A minibinder against a cupin domain protein

The surface we are covering belongs to an (S)-ureidoglycine aminohydrolase cupin domain-containing protein. It is made of several strands, the loops around them and a short helical turn, and it mixes hydrophobic side chains with charged ones, most of them acidic. Our binder is a 74-residue minibinder with three helices. Every structure and binding outcome here comes from computation rather than measurement.

The target sequence: MTAASDLDAQTPGTGAATATEPGAGSASESRSAAGSAPASFAVNIPGIADDELEAEPLDPSQIVSGEPVVTGKVLWESPDGRQIRGIWQITPGVVTDTEANELFVVVSGRATIEVEGGPVLEVGPGDACVLREGDRTQWTVHETLRKAYHISL

The starting binder sequence: LPPIDEEVLEQIKGIIRAQFGEGIPEDDAEEYGRRVFYRIDRQLAAGGLRLTADNASGQTIKIIIKRLKRLLEQ

Structure prediction before any mutation:
């Protein structure tokens, strides 16, 4: 495993673990390779529960109470930009949003999602949730929640 | 040009200020905000929709703002 210089795009666990023979991977981590290209094959993206995320600050008008902190990372985006897959995380607090067409799976954490004119959802680890474009929601985040998602525009 | 939903534009500008800093000049926030609006609107239009307050996803807006920022820094 090569430890790339911090000056270049490092690192991480992408890419090299593409669809290869089962015996090739002695469970070694995918390796930082300088200049990782987007995958052109099926890919495994390990360790998303602990992956480092980038700040995605909320618009202040979305915050109802507390000091929730949102972070995220886009894992894949279709060439036309209309399909997005990634990781998103929010710490405790109460926020609102207008949703896109989305499927997400909760990796960790817990929240209550109130859909305006619709149900109240209690979500926790292992749950899959479907949100529809235009749903107005209020999220009460009880424990820092991380989700893996697919959004279509 | 299609008309801009002013409520959405203000939401976009709020997110821009959160990502670029509260000190960004109003004219820059307005210019970037309009670019983000039209980018999302164009993507929605391919599916037969327009960007309005009824479908403006905060998560999607944040993603597009980050994409646009990276392109501008090249």
């Amino acid at each position: 495993m090569t430890a790339a210089s911090d000056l270049d795009a490092q690192t991480p666990g992408t890419g090299a673990a593409t669809a290869t023979e089962p015996g090739a991977g002695s469970a070694s981590e995918s390796r930082s390779a300088a200049g990782s290209a987007p995958a052109s094959f099926a890919v495994n993206i390990p360790g998303i529960a602990d992956d480092e995320l980038e700040a995605e600050p909320l618009d202040p008008s979305q915050i109802v109470s507390g000091e929730p902190v949102v972070t995220g990372k886009v894992l894949w985006e279709s060439p036309d930009g209309r399909q997005i897959r990634g990781i998103w995380q929010i710490t405790p607090g109460v926020v609102t949003d207008t949703e896109a067409n989305e499927l997400f799976v909760v990796v960790s954490g817990r929240a209550t999602i109130e859909v305006e004119g619709g149900p109240v959802l209690e979500v926790g680890p292992g749950d899959a949730c479907v949100l529809r474009e235009g749903d107005r929601t209020q999220w009460t985040v009880h424990e820092t929640l991380r989700k893996a998602y697919h959004i279509s525009l | 040009l299609p008309p801009i939903d002013e409520e959405v534009l203000e939401q976009i500008k709020g997110i821009i200020r959160a990502q670029f800093g509260e000190g960004i000049p109003e004219d820059d926030a307005e210019e970037y905000g309009r670019r983000v609006f039209y980018r999302i609107d164009r993507q929605l239009a391919a599916g037969g929709l327009r960007l309005t307050a009824d479908n403006a996803s905060g998560q999607t807006i944040k993603i597009i703002i980050k994409r646009l920022k990276r392109l501008l820094e090249q």

Each variant is built on the best design so far, which we call the template, and is compared with it. Replacements are always in the binder. Our first template is the starting design, which cannot be placed on the target with any certainty.

We begin with Q59Y in helix 3, and predicted binding is weaker. A polar amide becomes a large aromatic ring, but neither design has a reliable position on the target, so contacts cannot tell us why this costs anything.

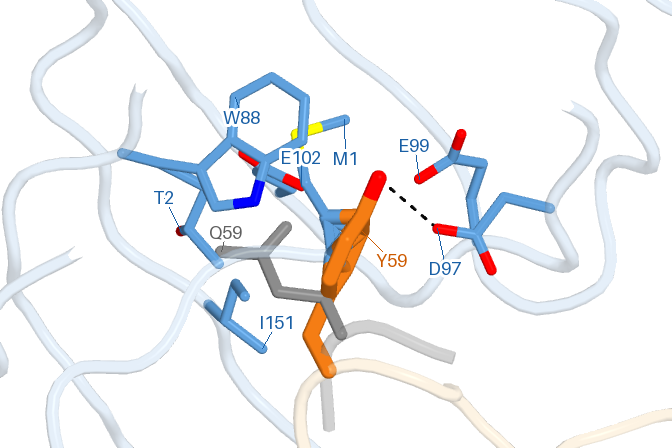
Q59Y with target residues including Trp88, Asp97 and Ile151, showing the old side chain in gray, the new one in orange and the target's residues in blue. These views use one predicted model apiece and draw its polar contacts as dashes; the discussion ignores those that don't recur across predictions.

A46R+G47A+T60V leaves predicted binding about the same. Helix 2 gains a positive charge and loses a flexible glycine, while helix 3 trades a hydroxyl for a methyl group. The placement remains uncertain, and we keep the template.

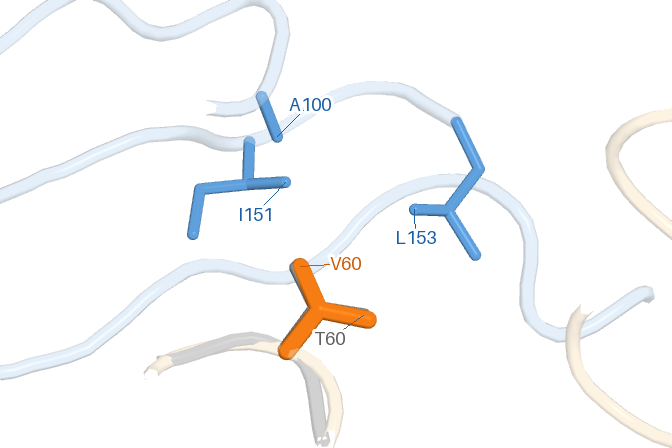
T60V with the target's Ala100, Ile151 and Leu153.

The variant A18W+K66H is expected to be a weaker binder. It puts a bulky indole on helix 1 and swaps a helix 3 lysine for a shorter, mostly neutral histidine. With no trustworthy pose, we cannot say which replacement matters.

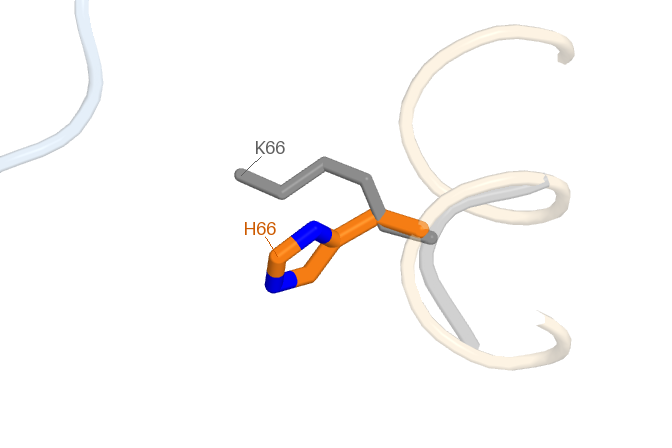
K66H, with the old binder laid onto the new pose and no target residue near enough to draw.

Next, G14Y+A56L is predicted to bind more weakly. Both replacements enlarge small residues, one in helix 1 and one in the loop before helix 3. Again there are no dependable contacts to interpret.

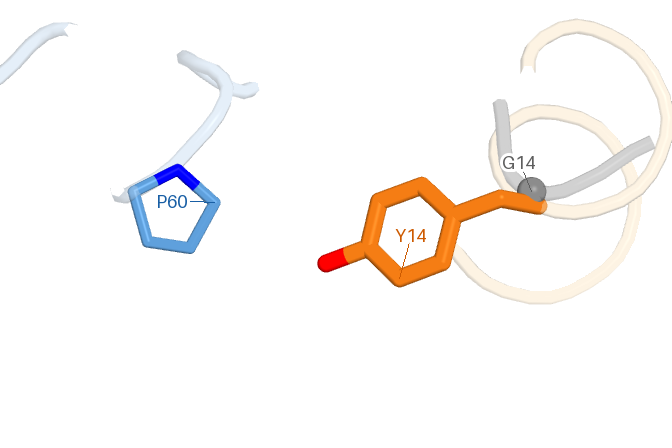
G14Y with the target's Pro60, the old binder laid onto the new pose.

Q59E+K66L is predicted to be damaging. Adding an acid and removing a lysine makes helix 3 more negative, which might suit an acidic surface poorly, though without a settled pose that is only a guess.

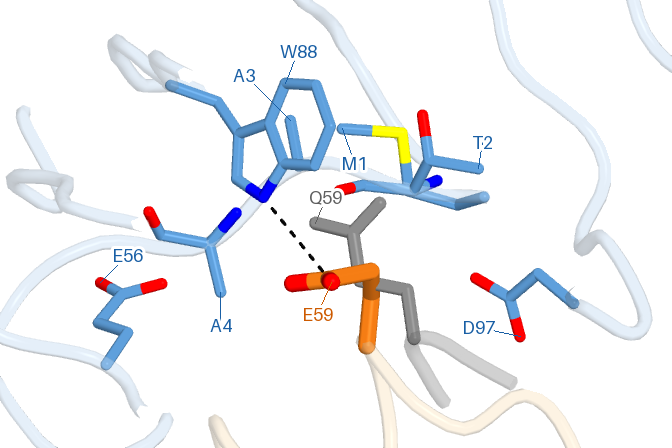
Q59E with target residues including Glu56, Trp88 and Asp97.

With K62V, predicted binding is far stronger. The binder now takes a well-defined position, with Val62 of helix 3 resting against the target's Glu56. You might have expected lysine to be the better neighbour for a glutamate. Perhaps a compact nonpolar side chain lets the helix settle where a long, flexible one does not, but we have no reliable earlier pose to check. This variant becomes the template.

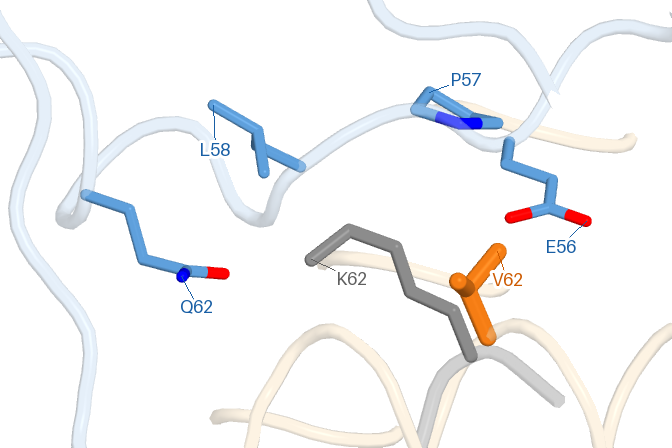
K62V with the target's Glu56, Pro57, Leu58 and Gln62.

L71Y, near the end of helix 3, is predicted to be tolerated, with no real change. The binder's Leu71 only grazes the target's Asp6, and the tyrosine finds no lasting partner. The pose shifts, bringing the binder's Leu49 against the target's Glu133. Position 71 seems peripheral, and the template keeps its leucine.

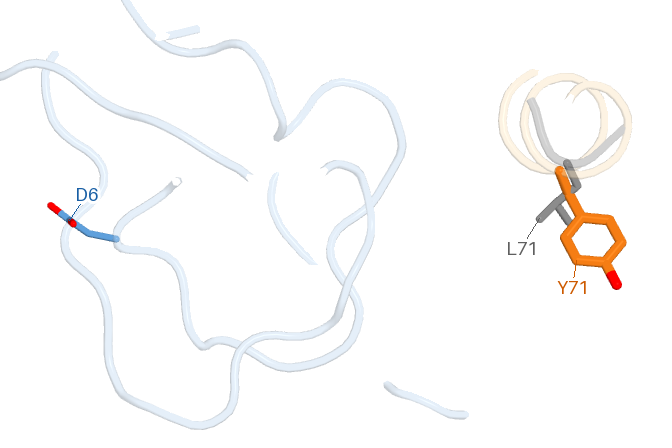
L71Y with the target's Asp6.

Now take I63L, which is predicted to bind more weakly. In the template, Ile63 of helix 3 lies against Val74 and Ile84, hydrophobic residues on the target's strands. Leucine keeps the target's Ile84 but exchanges Val74 for Tyr149. As the pose moves, the binder's Lys66 loses its hydrogen bond to the target backbone at Ala55, and the binder's Ser57 gains one to the target backbone at Thr98. Since leucine and isoleucine are the same size, the shape of the branch probably matters here.

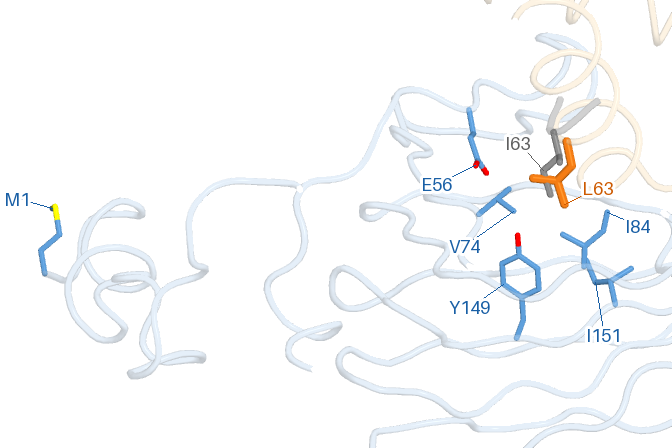
I63L with target residues including Val74, Ile84 and Tyr149.

Q59K+V62I is expected to be a weaker binder. The template's Gln59 lies against the target's Trp88 and Ile151 and hydrogen bonds to its Lys147. Lysine keeps the Trp88 contact and a backbone hydrogen bond to the target's Asp97, and forms a salt bridge with its Glu99. However, it gives up Ile151 and brings a positive charge close to Lys147, a plausible cost. The binder's Ile62 meanwhile reaches the target's Leu58 as well as Glu56, and the shifted pose loses contacts from helix 1, so we cannot blame either replacement alone.

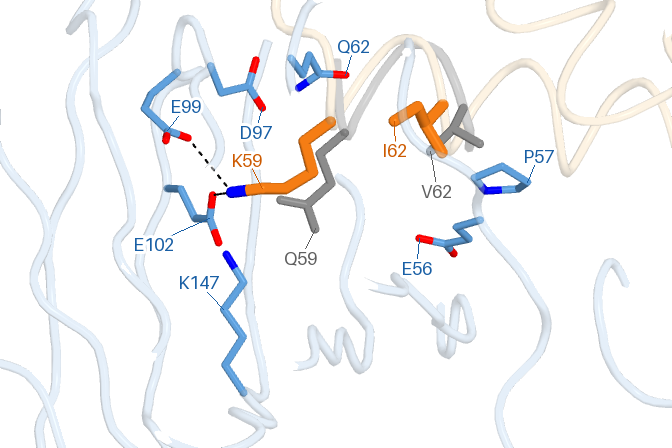
Q59K+V62I with target residues including Glu56, Asp97, Glu99 and Lys147.

For A18K+L44T+G58Y, predicted binding is far weaker. The binder's Lys18 stays against the target's Pro57 and adds a hydrogen bond to the backbone of its Leu58. In helix 2, Leu44 covers the target's Leu153, whereas the smaller, polar threonine merely brushes its Glu133. In helix 3, Tyr58 keeps glycine's backbone hydrogen bond to the target's Asp97 and also reaches its Asp59, Ser61 and Gln62. So added contacts are no guarantee. The lost hydrophobic contact may be responsible, or the ring may push the binder out of place.

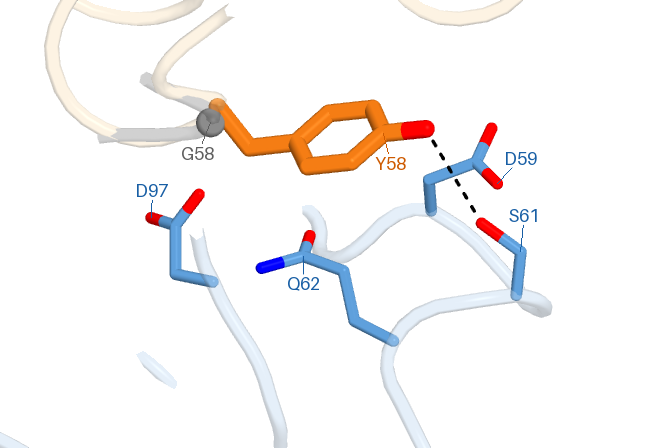
G58Y with the target's Asp59, Ser61, Gln62 and Asp97.

R67K in helix 3 leaves predicted binding essentially unchanged. Arginine and lysine both form a salt bridge with the target's Glu77, suggesting that the charge is what counts. The binder's Lys66 again loses its hydrogen bond to the target's Ala55, so that loss need not be costly. The template keeps Arg67.

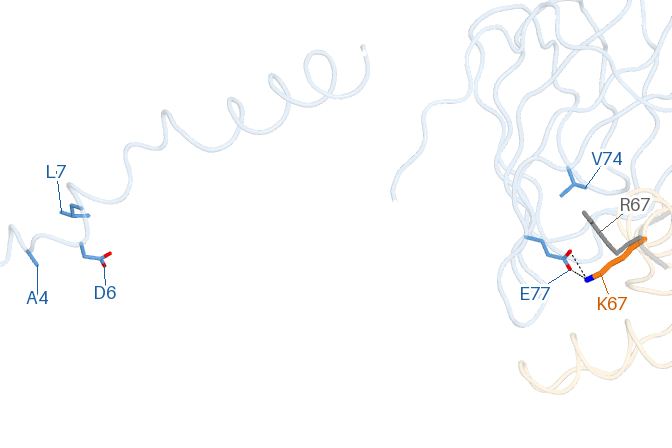
R67K with target residues including Leu7, Val74 and Glu77.

I63Y is predicted to be severely damaging. Like isoleucine, the tyrosine touches the target's Val74 and Ile84, and it even adds a hydrogen bond to its Glu77, so the contacts alone do not explain the result. The pose does shift, and the ring may be too bulky for a spot that fits isoleucine.

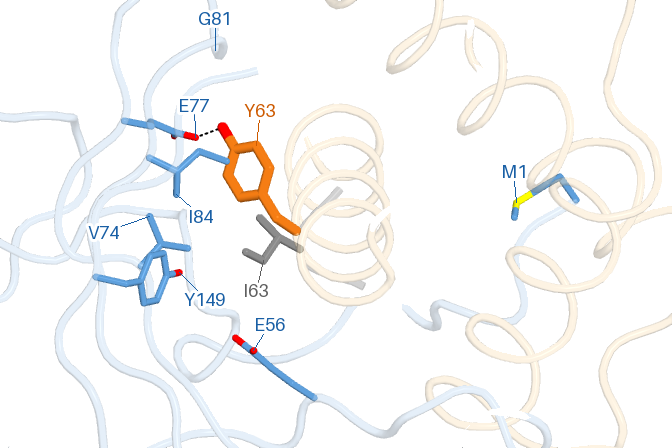
I63Y with target residues including Val74, Glu77 and Ile84.

D54E+I64V+R67E is predicted to bind more weakly. In the binder's loop, Asp54 only skims the target's Thr98 and Gly134, while the longer glutamate forms a salt bridge with its Arg136. Binder position 64 has no consistent target contact before or after. At position 67, the salt bridge with the target's Glu77 gives way to an acid facing an acid, which I take to be the likeliest cause.

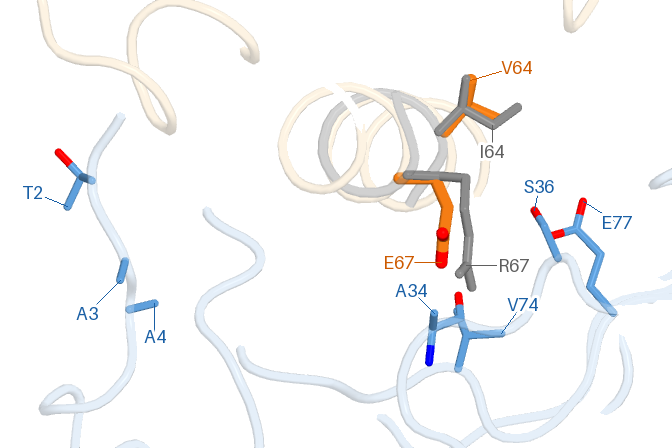
I64V+R67E with target residues including Val74 and Glu77.

The variant D54S+R67A+R70L is expected to be a much weaker binder. The binder's Ser54 touches the target as lightly as the aspartate does, and position 70 holds no stable contact with either side chain. Alanine at 67, though, cannot reach the target's Glu77. Losing that salt bridge, along with positive charge near an acidic surface, could explain the decline. The contacts do not explain why it is larger than in the charge-reversed variant.

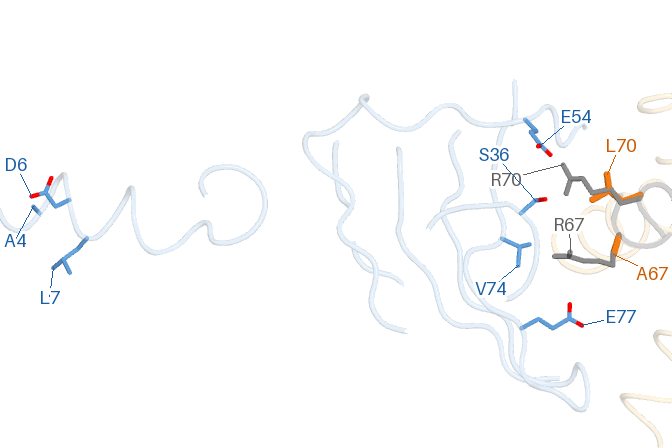
R67A+R70L with target residues including Asp6, Glu54 and Glu77.

G14K+Q19N+L71E is predicted to be tolerated, without a clear gain. In helix 1, Gly14 scarcely meets the target's Asp59 and Pro60, while lysine lies against Asp59 without forming a salt bridge. The binder's Asn19 keeps glutamine's contact with the target's Pro57 and adds a hydrogen bond to its backbone, and the binder's Glu71 has no regular partner. None of these is carried forward.

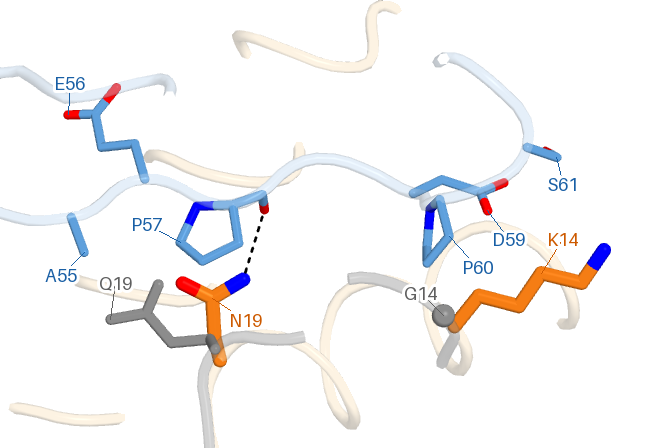
G14K+Q19N with target residues including Pro57, Asp59 and Pro60.

G14R+T60V is predicted to bind far more tightly. The binder's Arg14 lies against the target's Asp59 and forms the salt bridge that lysine does not. In helix 3, Thr60 touches the target's Met1 and Thr2 and hydrogen bonds to the backbone there. In the shifted pose, Val60 instead meets the target's Ile151 and Leu153, a natural match for a nonpolar side chain. Both replacements could contribute, and neither is tested alone. Recall that T60V also appears in an early variant with no predicted gain, so its value may depend on its company. This variant becomes the template.

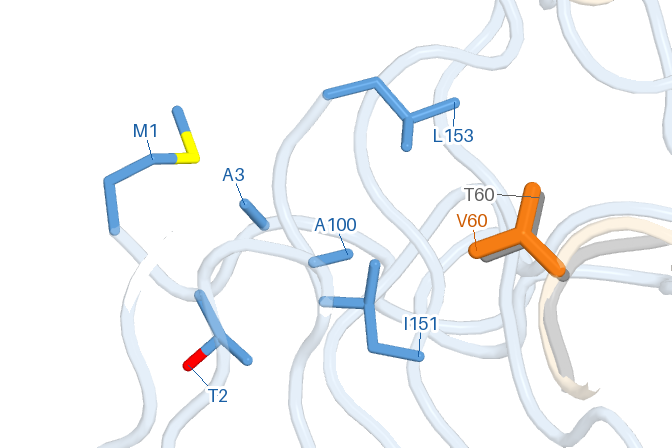
T60V with target residues including Met1, Thr2, Ile151 and Leu153.

Q19V+Q43V+L49R is predicted to be advantageous. The valines keep the glutamines' neighbours: Val19 in helix 1 sits on the target's Pro57, and Val43 in helix 2 on its Gly81, Arg82 and Leu153, although a backbone hydrogen bond to Arg82 is lost. In the binder's loop, Leu49 hardly reaches the target's Glu133, whereas arginine forms a salt bridge with it, despite coming close to the target's positive Arg82. The binder's Arg39 also gains a salt bridge with the target's Glu77. The new charge pairs and less polar packing may share the credit, and all three replacements enter the template.

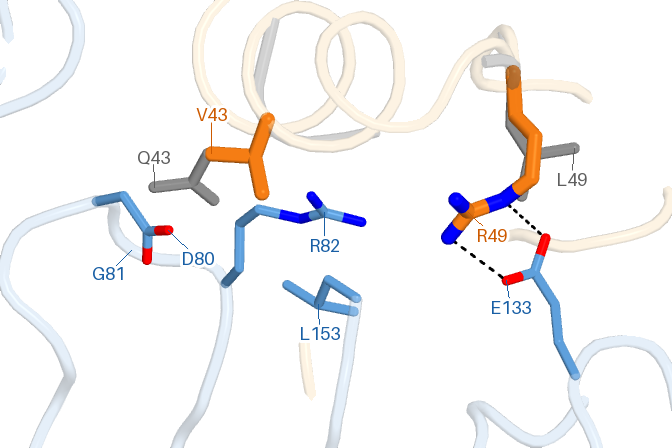
Q43V+L49R with target residues including Arg82, Glu133 and Leu153, the old binder laid onto the new pose.

With L44K+R49Y+V60R, predicted binding is far weaker. The binder can no longer be placed reliably, so we can reason only from what it gives up. Its Leu44 and Val60 both touch the target's Leu153 in the template, and both become charged, while tyrosine at 49 cannot keep the salt bridge with the target's Glu133. Charges on a hydrophobic patch are a likely problem, though the effects cannot be separated.

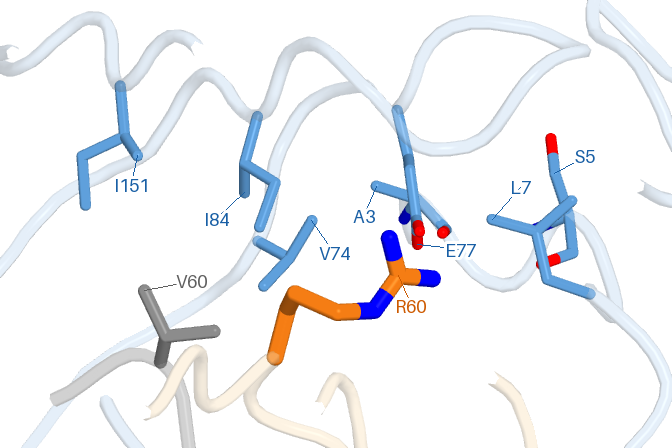
V60R with target residues including Val74, Ile84 and Ile151, the variant laid onto the earlier design's pose.

The best design overall therefore carries G14R+Q19V+Q43V+L49R+T60V+V62 in place of the starting lysine, that last change being K62V. It is expected to be a far stronger binder than the starting design, and its interface is modelled with confidence.

Its sequence: LPPIDEEVLEQIKRIIRAVFGEGIPEDDAEEYGRRVFYRIDRVLAAGGRRLTADNASGQVIVIIIKRLKRLLEQ

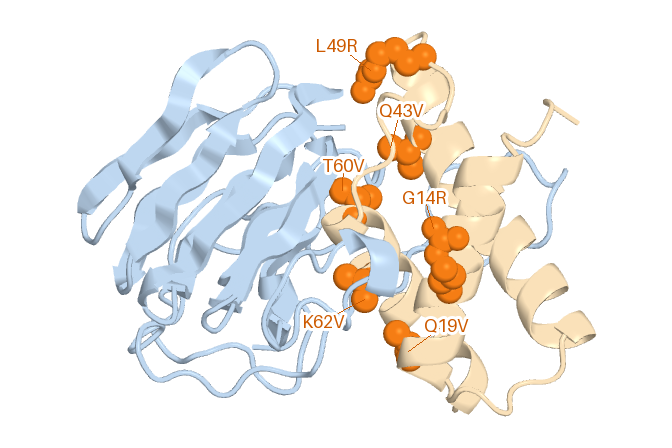
The whole final complex, with the target in pale blue, the binder in pale orange and the side chains that differ from the start as orange spheres.

So what does this target want from a binder? The predictions favor a nonpolar centre on helix 3, built from beta-branched side chains: Val60 on the target's Ile151 and Leu153, Val62 on its Glu56 and Pro57, and Ile63 on its Val74 and Ile84. Single replacements give the clearest evidence at binder positions 62 and 63. Alongside these, the favored design keeps a small Gly58 by the target's Asp97 and a neutral, hydrogen-bonding Gln59 by its Lys147. The binder's Val43 and Leu44 extend the cover over the target's Leu153, as its Ala18 and Val19 do over the target's Pro57.

Around that centre, the predictions favor positive side chains facing the target's acids: Arg14 to its Asp59, Arg49 to its Glu133, Lys66 to its Glu54 and Glu56, and Arg39 with either arginine or lysine at 67 to its Glu77. Much of this support comes from combined replacements, so it is less certain for any one position. Binder position 71 appears permissive. The predictions argue against lysine at 62 and leucine or tyrosine at 63 and, more tentatively, against bulk at 58, a ring or a charge at 59, polar or charged residues at 44 and 60, and the loss of positive charge at 67.